# Substitutions in a minibinder against lysyl oxidase homolog 4

The target is the SRCR domain of human lysyl oxidase homolog 4.

Target sequence: VRLAGGRIPEEGLLEVQVEVNGVPRWGSVCSENWGLTEAMVACRQLGLGFAIHAYKETWFWSGTPRAQEVVMSGVRCSGTELALQQCQRHGPVHCSHGGGRFLAGVSCM

Starting binder sequence: GRHRRYHRARIRAGRFLASDPPIYFVELEDLETGRFHRLIAIIYDNELYLFDERGRRVELEDENARRELYDFRQ

Predicted complex (target, then binder):
């Protein structure tokens, strides 16, 4: 996992890596149902401490890459996981608005 | 690296962050050292999970402090 954009290293658009048929692929997370619980897992996976905010829109981050494939959707965590890939998620990716500006972001502390 | 284990502790403050499962910011006083530590507490499937600021799981063995954290759900 990594962050793109943001005004400081501890915040930004979330980019995650998943394997598709053994091939790693970086992409964005659909922000449908994205919340603080999921953000806590993301910040933990990043090594950036606790989550202080979960962003459902990425419009406000100037200079943030926008042309990212969505590789996770329907992410639902207990908050106890060490990585987002361990949370429940859609088998096939399904993002009802196609991603766009509705991509998941975090602020960590 | 080492993970922390708190044998005697007091919960100094708690702030609700989320439900389903319950998540709290917690300030814990380690009574063996007198130091204060910021943690998050998650209660999931009737289990208590504590993480420190570096994202590492920590253990709390003080029964009164554990009970107080479980009581935050109410």
């Amino acid at each position: 996992v990594r962050l793109a954009g943001g005004r400081i290293p501890e915040e930004g658009l979330l980019e995650v890596q998943v394997e598709v048929n053994g091939v790693p692929r970086w992409g964005s997370v659909c922000s449908e149902n994205w919340g603080l619980t999921e953000a806590m897992v993301a910040c933990r996976q990043l090594g950036l401490g606790f989550a202080i905010h979960a962003y459902k829109e990425t419009w406000f981050w100037s200079g943030t890459p926008r042309a990212q494939e969505v590789v996770m959707s329907g992410v639902r965590c207990s908050g106890t996981e060490l990585a987002l890939q361990q949370c429940q998620r859609h088998g096939p990716v399904h993002c009802s608005h196609g991603g766009g500006r509705f991509l998941a972001g975090v602020s960590c502390m | 690296g080492r993970h922390r284990r708190y044998h005697r502790a007091r919960i100094r403050a708690g702030r609700f962050l989320a439900s389903d499962p319950p998540i709290y910011f917690v300030e814990l006083e380690d009574l063996e050292t007198g130091r204060f530590h910021r943690l998050i507490a998650i209660i999931y499937d009737n289990e208590l999970y504590l993480f420190d600021e570096r994202g590492r799981r920590v253990e709390l063995e003080d029964e009164n402090a554990r009970r107080e954290l479980y009581d935050f759900r109410q």

All structures and binding effects described here come from computation, and none has been measured.

## 1. F25M and I40T

Q: Hypothetically, would F25M with I40T make the starting binder worse or better at binding the target?

A: Worse, by prediction, so the starting design remains the current lead. On neighboring binder strands, F25 and I40 both rest against target F50, and I40 also reaches target M40. The variant cannot be placed reliably on the target. Losing an aromatic ring and adding a polar hydroxyl may both suit this hydrophobic patch poorly, but their effects cannot be separated.

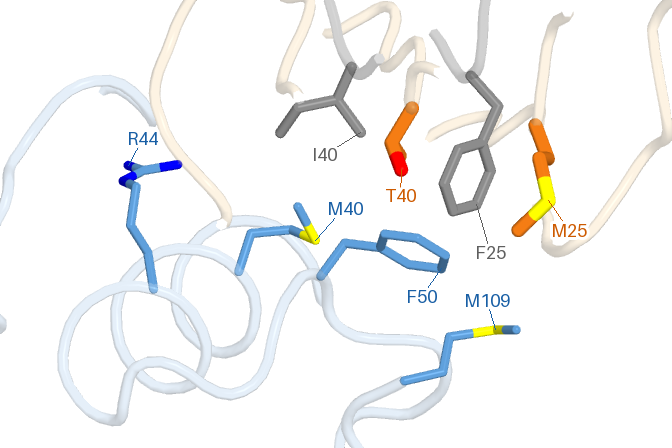
I40T and F25M near target M40, R44, F50 and M109, with old side chains in gray, new ones in orange and target residues in blue. Throughout, dashed lines are the polar contacts of just the one model drawn; some don't hold up in repeat predictions, and the text doesn't count them.

## 2. A13R and Y44H

Q: Would ordering A13R with Y44H give me a better binder than I have now?

A: No, a roughly equivalent one is predicted, and neither substitution is kept. Binder position 13, on the first strand, makes no lasting target contact as alanine or arginine. On the third strand, Y44 lies against target loop residues S78 and T80, while the smaller H44 reaches only S78. The shorter reach appears tolerable.

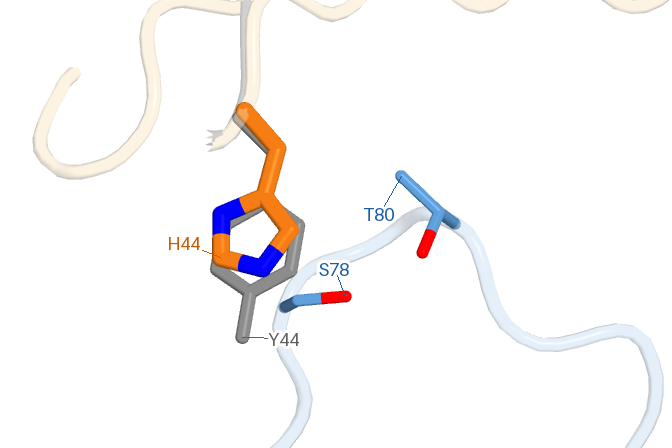
Y44H beside target S78 and T80.

## 3. F51Y

Q: Is F51Y predicted to weaken or strengthen binding to the target?

A: It weakens predicted binding and is discarded. F51, on the binder's fourth strand, nestles against target R44 in a helix and T80 in a loop. With tyrosine, the binding arrangement becomes uncertain. The only addition is a hydroxyl, which suggests that the site lacks either room or a hydrogen-bond partner for it.

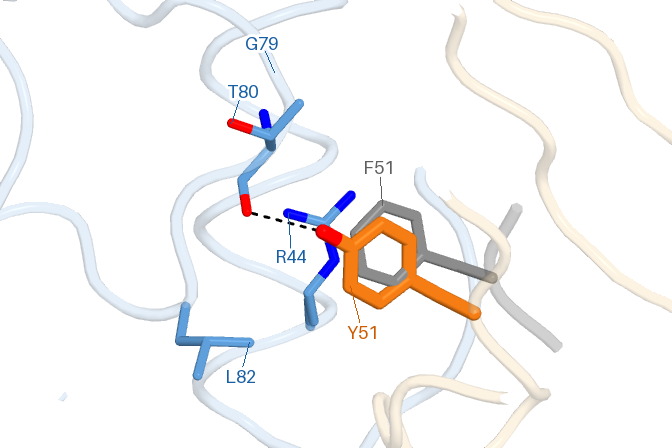
F51Y among target R44, G79, T80 and L82.

## 4. I40A and E53A

Q: Would you keep the variant with I40A and E53A, or drop it?

A: Keep it; predicted binding improves, and it becomes the current lead. Binder A40 gives up the contact isoleucine made with target M40 but still meets target F50. In a binder loop, A53 retains glutamate's contact with F50 and adds a backbone-to-backbone hydrogen bond with target G49. Smaller side chains may let the backbones approach more closely, though neither substitution can claim the gain alone.

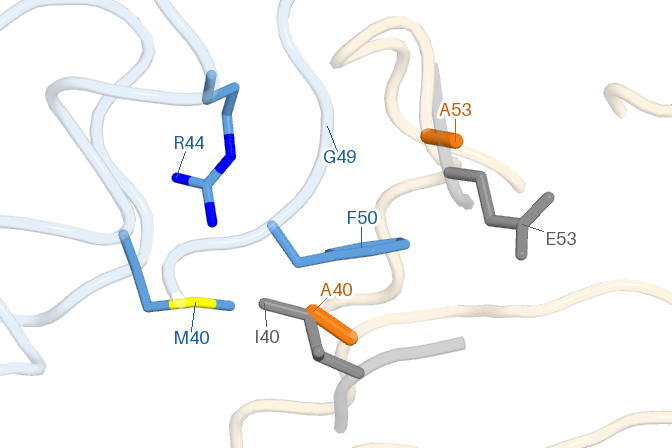
E53A and I40A with target M40, R44, G49 and F50.

## 5. F51W

Q: Hypothetically, would F51W make the current lead worse or better at binding?

A: Much worse in the prediction, so F51 stays. Where the binder's phenylalanine fits against target R44 and T80, tryptophan leaves the complex without a dependable arrangement. Together with the tyrosine result, this suggests a snug site that accepts a plain phenyl ring but resists anything larger or more polar.

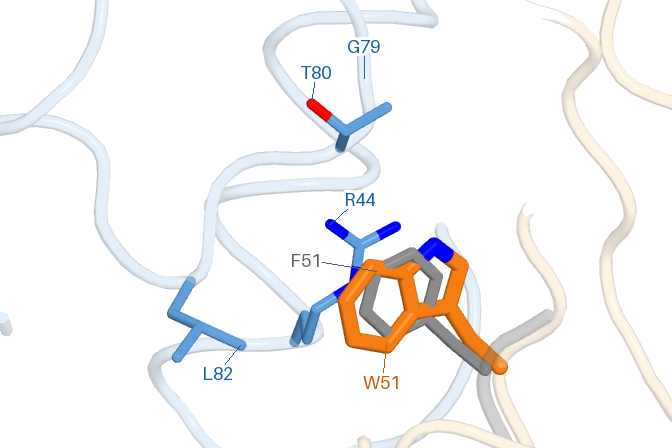
F51W among target R44, G79, T80 and L82.

## 6. F25Y and Y44W

Q: Would ordering F25Y with Y44W get me a better binder?

A: No, the computed result is about the same, and the current lead stands. Binder Y25 touches target F50 as phenylalanine does, and binder W44 covers target S78 and T80 as tyrosine does. These positions seem to have more room for altered rings than binder position 51, unless the substitutions offset each other.

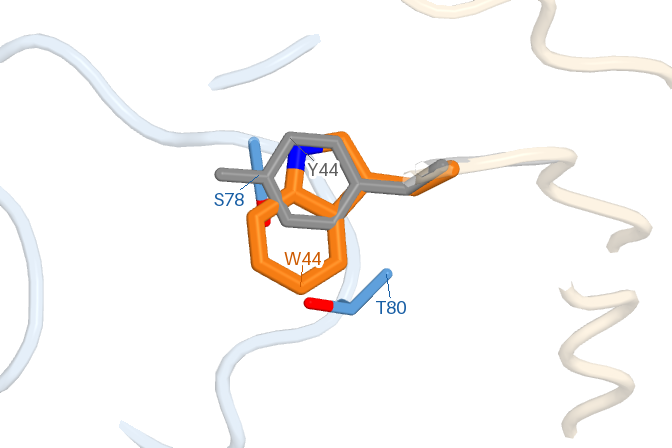
Y44W beside target S78 and T80.

## 7. R38M and A40M

Q: Do R38M and A40M together weaken or strengthen predicted binding?

A: They weaken it sharply in the model, and both are rejected. On the binder's third strand, R38 hydrogen-bonds to the backbone of target M109, and A40 sits against target F50. No trustworthy placement emerges for the variant. Methionine cannot replace arginine's side-chain hydrogen bond, and at binder position 40 it may crowd the interface. Either could explain the loss.

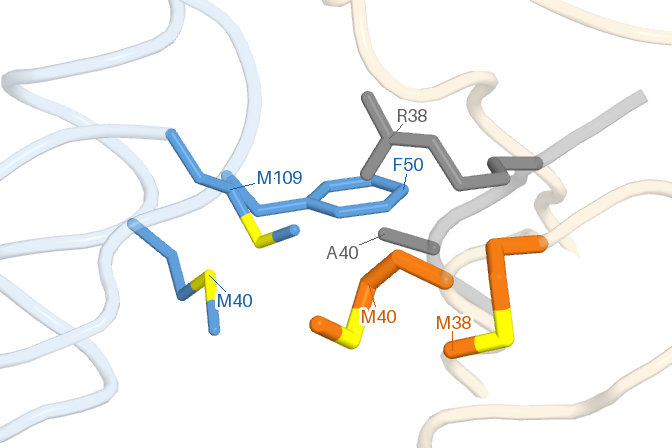
A40M and R38M near target M40, F50 and M109.

## 8. F25L

Q: Would you keep the F25L variant or drop it?

A: Keep it; binding is predicted to improve, making this the current lead. Binder L25, on the second strand, contacts target F50 just as phenylalanine does, so an aromatic ring is evidently unnecessary. A compact, branched hydrophobe may fit better, but the unchanged contact does not itself explain the gain.

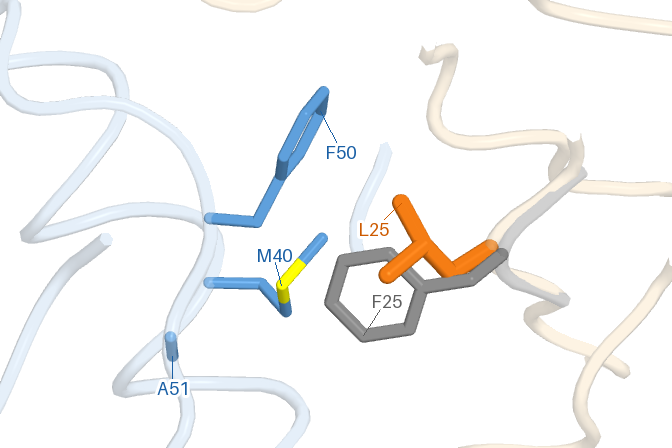
F25L near target M40, F50 and A51.

## 9. L39V, A40L and I42T

Q: Hypothetically, would L39V, A40L and I42T make this binder worse or better?

A: Far worse, the prediction says, and none is retained. All lie on the binder's third strand, where L39 grazes target F50, A40 rests against it and I42 meets target T80. The variant has no reliable docked position. Added bulk at position 40 is a plausible cause, as is swapping hydrophobic I42 for a smaller, polar threonine.

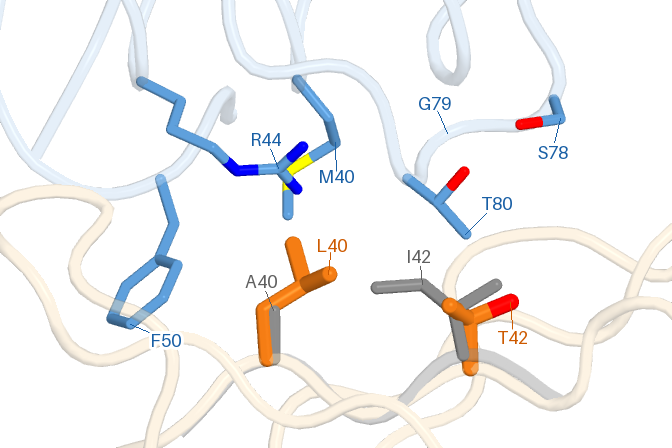
A40L and I42T laid onto the earlier design's pose, with target M40, R44, F50, S78, G79 and T80.

## 10. A18E and L50V

Q: Would ordering A18E with L50V give me a better binder than the current lead?

A: Yes, a better binder is predicted, and it takes over as the current lead. In a binder loop, A18 brushes target T37, whereas E18 brushes target L36. Binder position 50, on the fourth strand, has no steady target contact before or after.

The larger changes occur elsewhere. Binder D20 gains a backbone hydrogen bond to target T37, binder I23 shifts from target T37 to M40, and binder I42 shifts from target T80 to G79. Binder L17 loses touch with target M40. The benefit may therefore be indirect, through a reseated loop, and it cannot be assigned to either substitution.

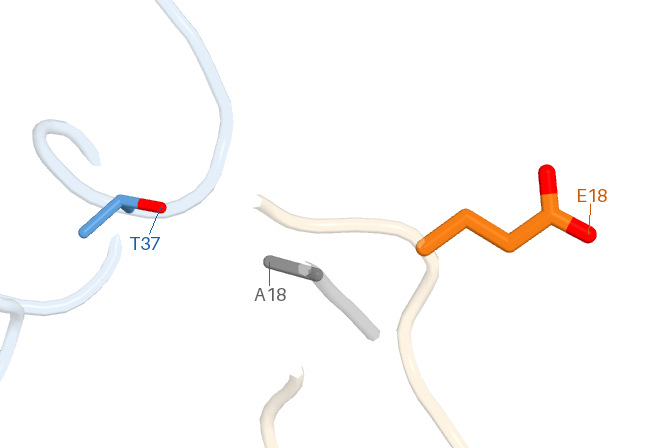
A18E near target T37.

## 11. E18Q and A40L

Q: Is E18Q with A40L expected to weaken or strengthen binding?

A: It greatly weakens predicted binding, so the current lead is unchanged. Binder E18 only skims target L36, while binder A40 lies against target F50, and the variant's placement is unresolved. Enlarging A40 again accompanies a large loss, which points toward crowding, although removing the charge at position 18 could also contribute.

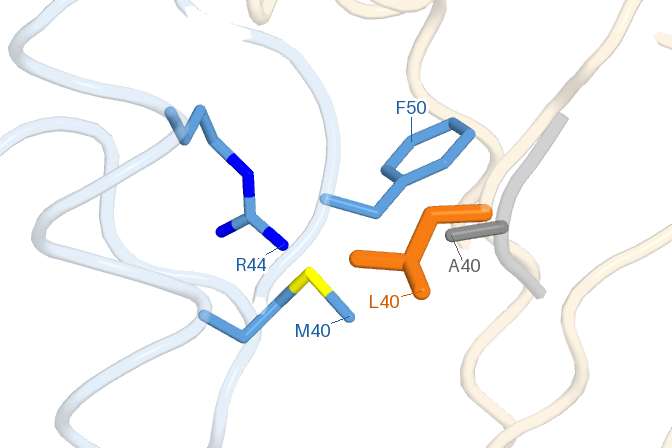
A40L laid onto the earlier design's pose, with target M40, R44 and F50.

## 12. E18V and R38Y

Q: Would you keep the variant with E18V and R38Y, or drop it?

A: Drop it; predicted binding suffers badly. Binder R38 both leans on target F50 and hydrogen-bonds to the backbone of target M109, while binder E18 has only its glancing contact with target L36. The variant finds no convincing fit. A rigid tyrosine probably cannot reproduce arginine's flexible reach and hydrogen bonding, but E18V may share the blame.

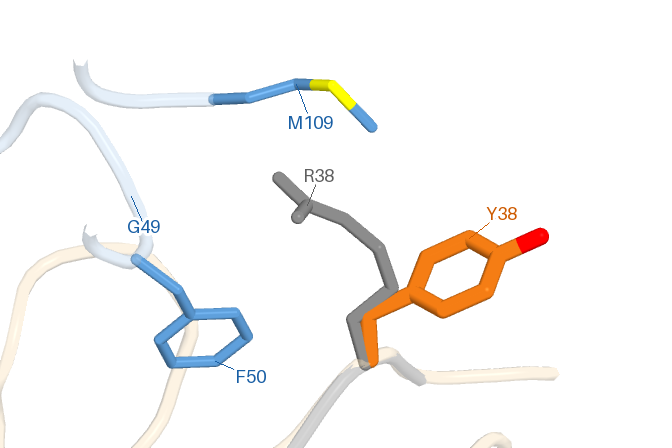
R38Y laid onto the earlier design's pose, with target G49, F50 and M109.

## 13. E18Q and F51L

Q: Hypothetically, would E18Q with F51L make binding worse or better?

A: Much worse, as modelled, and both are discarded. The current lead has F51 against target R44 and T80 and E18 just touching target L36, but the variant cannot be positioned with confidence. Leucine may underfill a site that tyrosine and tryptophan seem to overfill. However, every replacement of binder E18 also comes with a large loss, so the cause remains open.

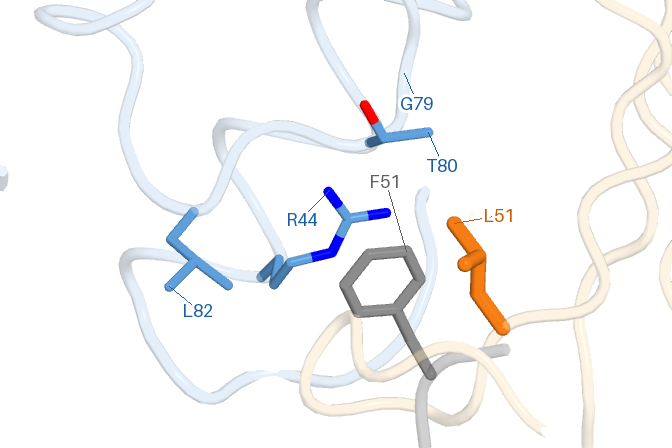
F51L among target R44, G79, T80 and L82.

## 14. Y44H, D71E and R73H

Q: Would ordering Y44H, D71E and R73H give me a better binder than I have now?

A: Yes, by prediction, and all three enter the current lead. Binder H44 preserves tyrosine's contacts with target S78 and T80. Positions 71 and 73, in the binder's helix, form no lasting target contact in either version. The contacts do not explain the improvement, and since Y44H was part of a neutral pair in variant 2, histidine cannot simply be credited.

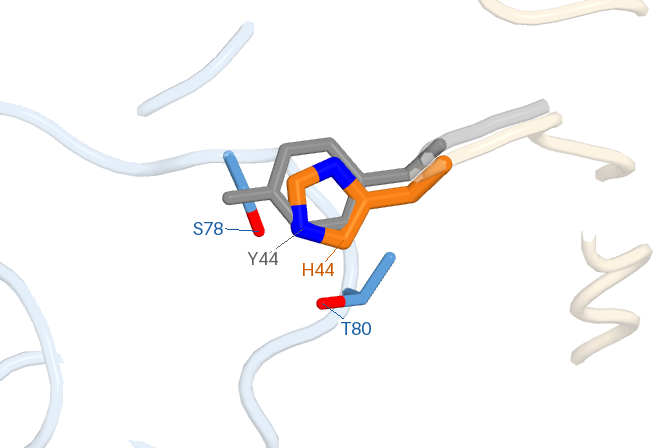
Y44H beside target S78 and T80.

## 15. P21L and E61P

Q: Do P21L and E61P weaken or strengthen predicted binding?

A: They weaken it greatly in the model and are not carried forward. In a binder loop, P21 touches target S78, whereas L21 meets target L36 instead. Binder E18 gains fuller contact with L36 and binder I23 picks up target T37, but binder S19 leaves L36 and binder D20 loses its backbone hydrogen bond to T37. Proline's rigidity may hold this loop in a favorable shape. Binder loop position 61 makes no steady target contact either way, though a proline there could affect the fold.

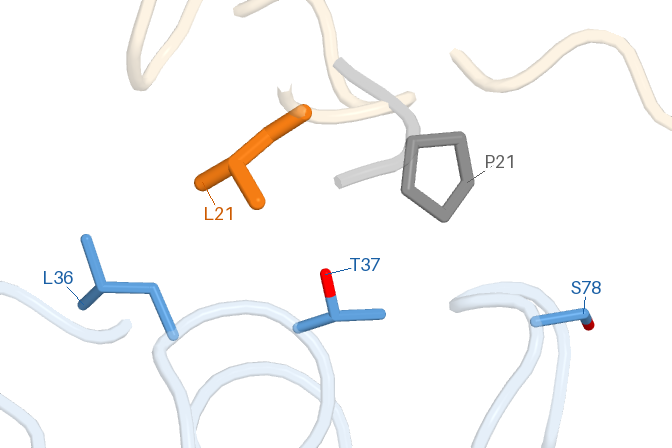
P21L with target L36, T37 and S78.

## 16. L39V and A40Y

Q: Would you keep the variant with L39V and A40Y, or drop it?

A: Drop it; binding is expected to suffer severely. Binder L39 makes only marginal contact with target F50, while binder A40 sits directly against it, and the variant yields no dependable complex. A bulky tyrosine at position 40 fits the crowding explanation, although L39V is never tested alone.

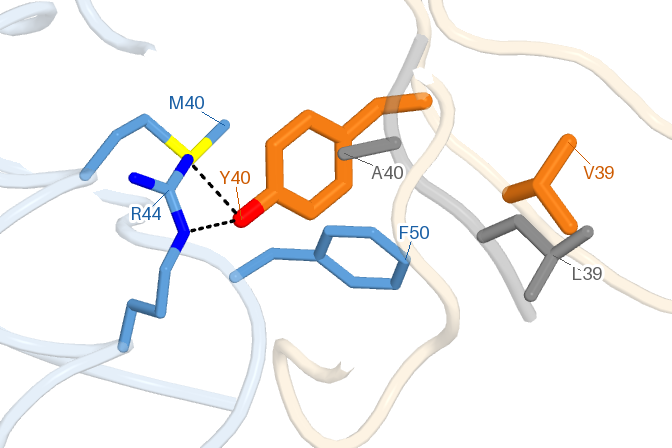
A40Y and L39V near target M40, R44 and F50.

## What this target wants from a binder

The best design is variant 14, which carries A18E, F25L, I40A, Y44H, L50V, E53A, D71E and R73H. It is predicted to bind far better than the starting design, with a confidently modelled interface.

Final binder sequence: GRHRRYHRARIRAGRFLESDPPIYLVELEDLETGRFHRLAAIIHDNELYVFDARGRRVELEDENARRELYEFHQ

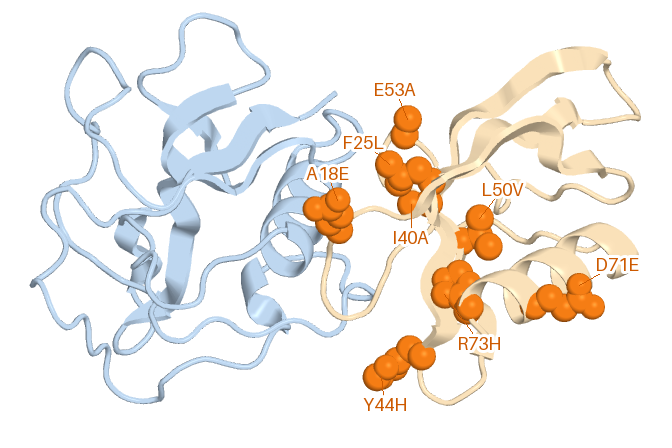
The whole final complex, with the target in pale blue, the binder in pale orange and side chains that differ from the start as orange spheres.

Around target F50, the predictions favor compact hydrophobic side chains: leucine at binder position 25 and alanines at 40 and 53, where the backbone hydrogen-bonds to target G49. They also favor keeping binder R38, which touches F50 and bonds to the backbone of target M109.

Against target R44, T80 and L82, phenylalanine is the preferred residue at binder position 51. Binder I42, H44 and Y49 cover the target loop from S78 to T80, with position 44 accepting several kinds of ring. Along the target helix, binder L17 and S19 meet L36, D20 makes a backbone hydrogen bond to T37, and I23 meets M40. The predictions favor retaining P21 and E18 in this binder loop.

They argue most clearly against tyrosine or tryptophan at binder position 51. Enlarging A40, replacing R38, making I42 polar and removing P21 or E18 also look unfavorable, though that evidence comes only from combined substitutions.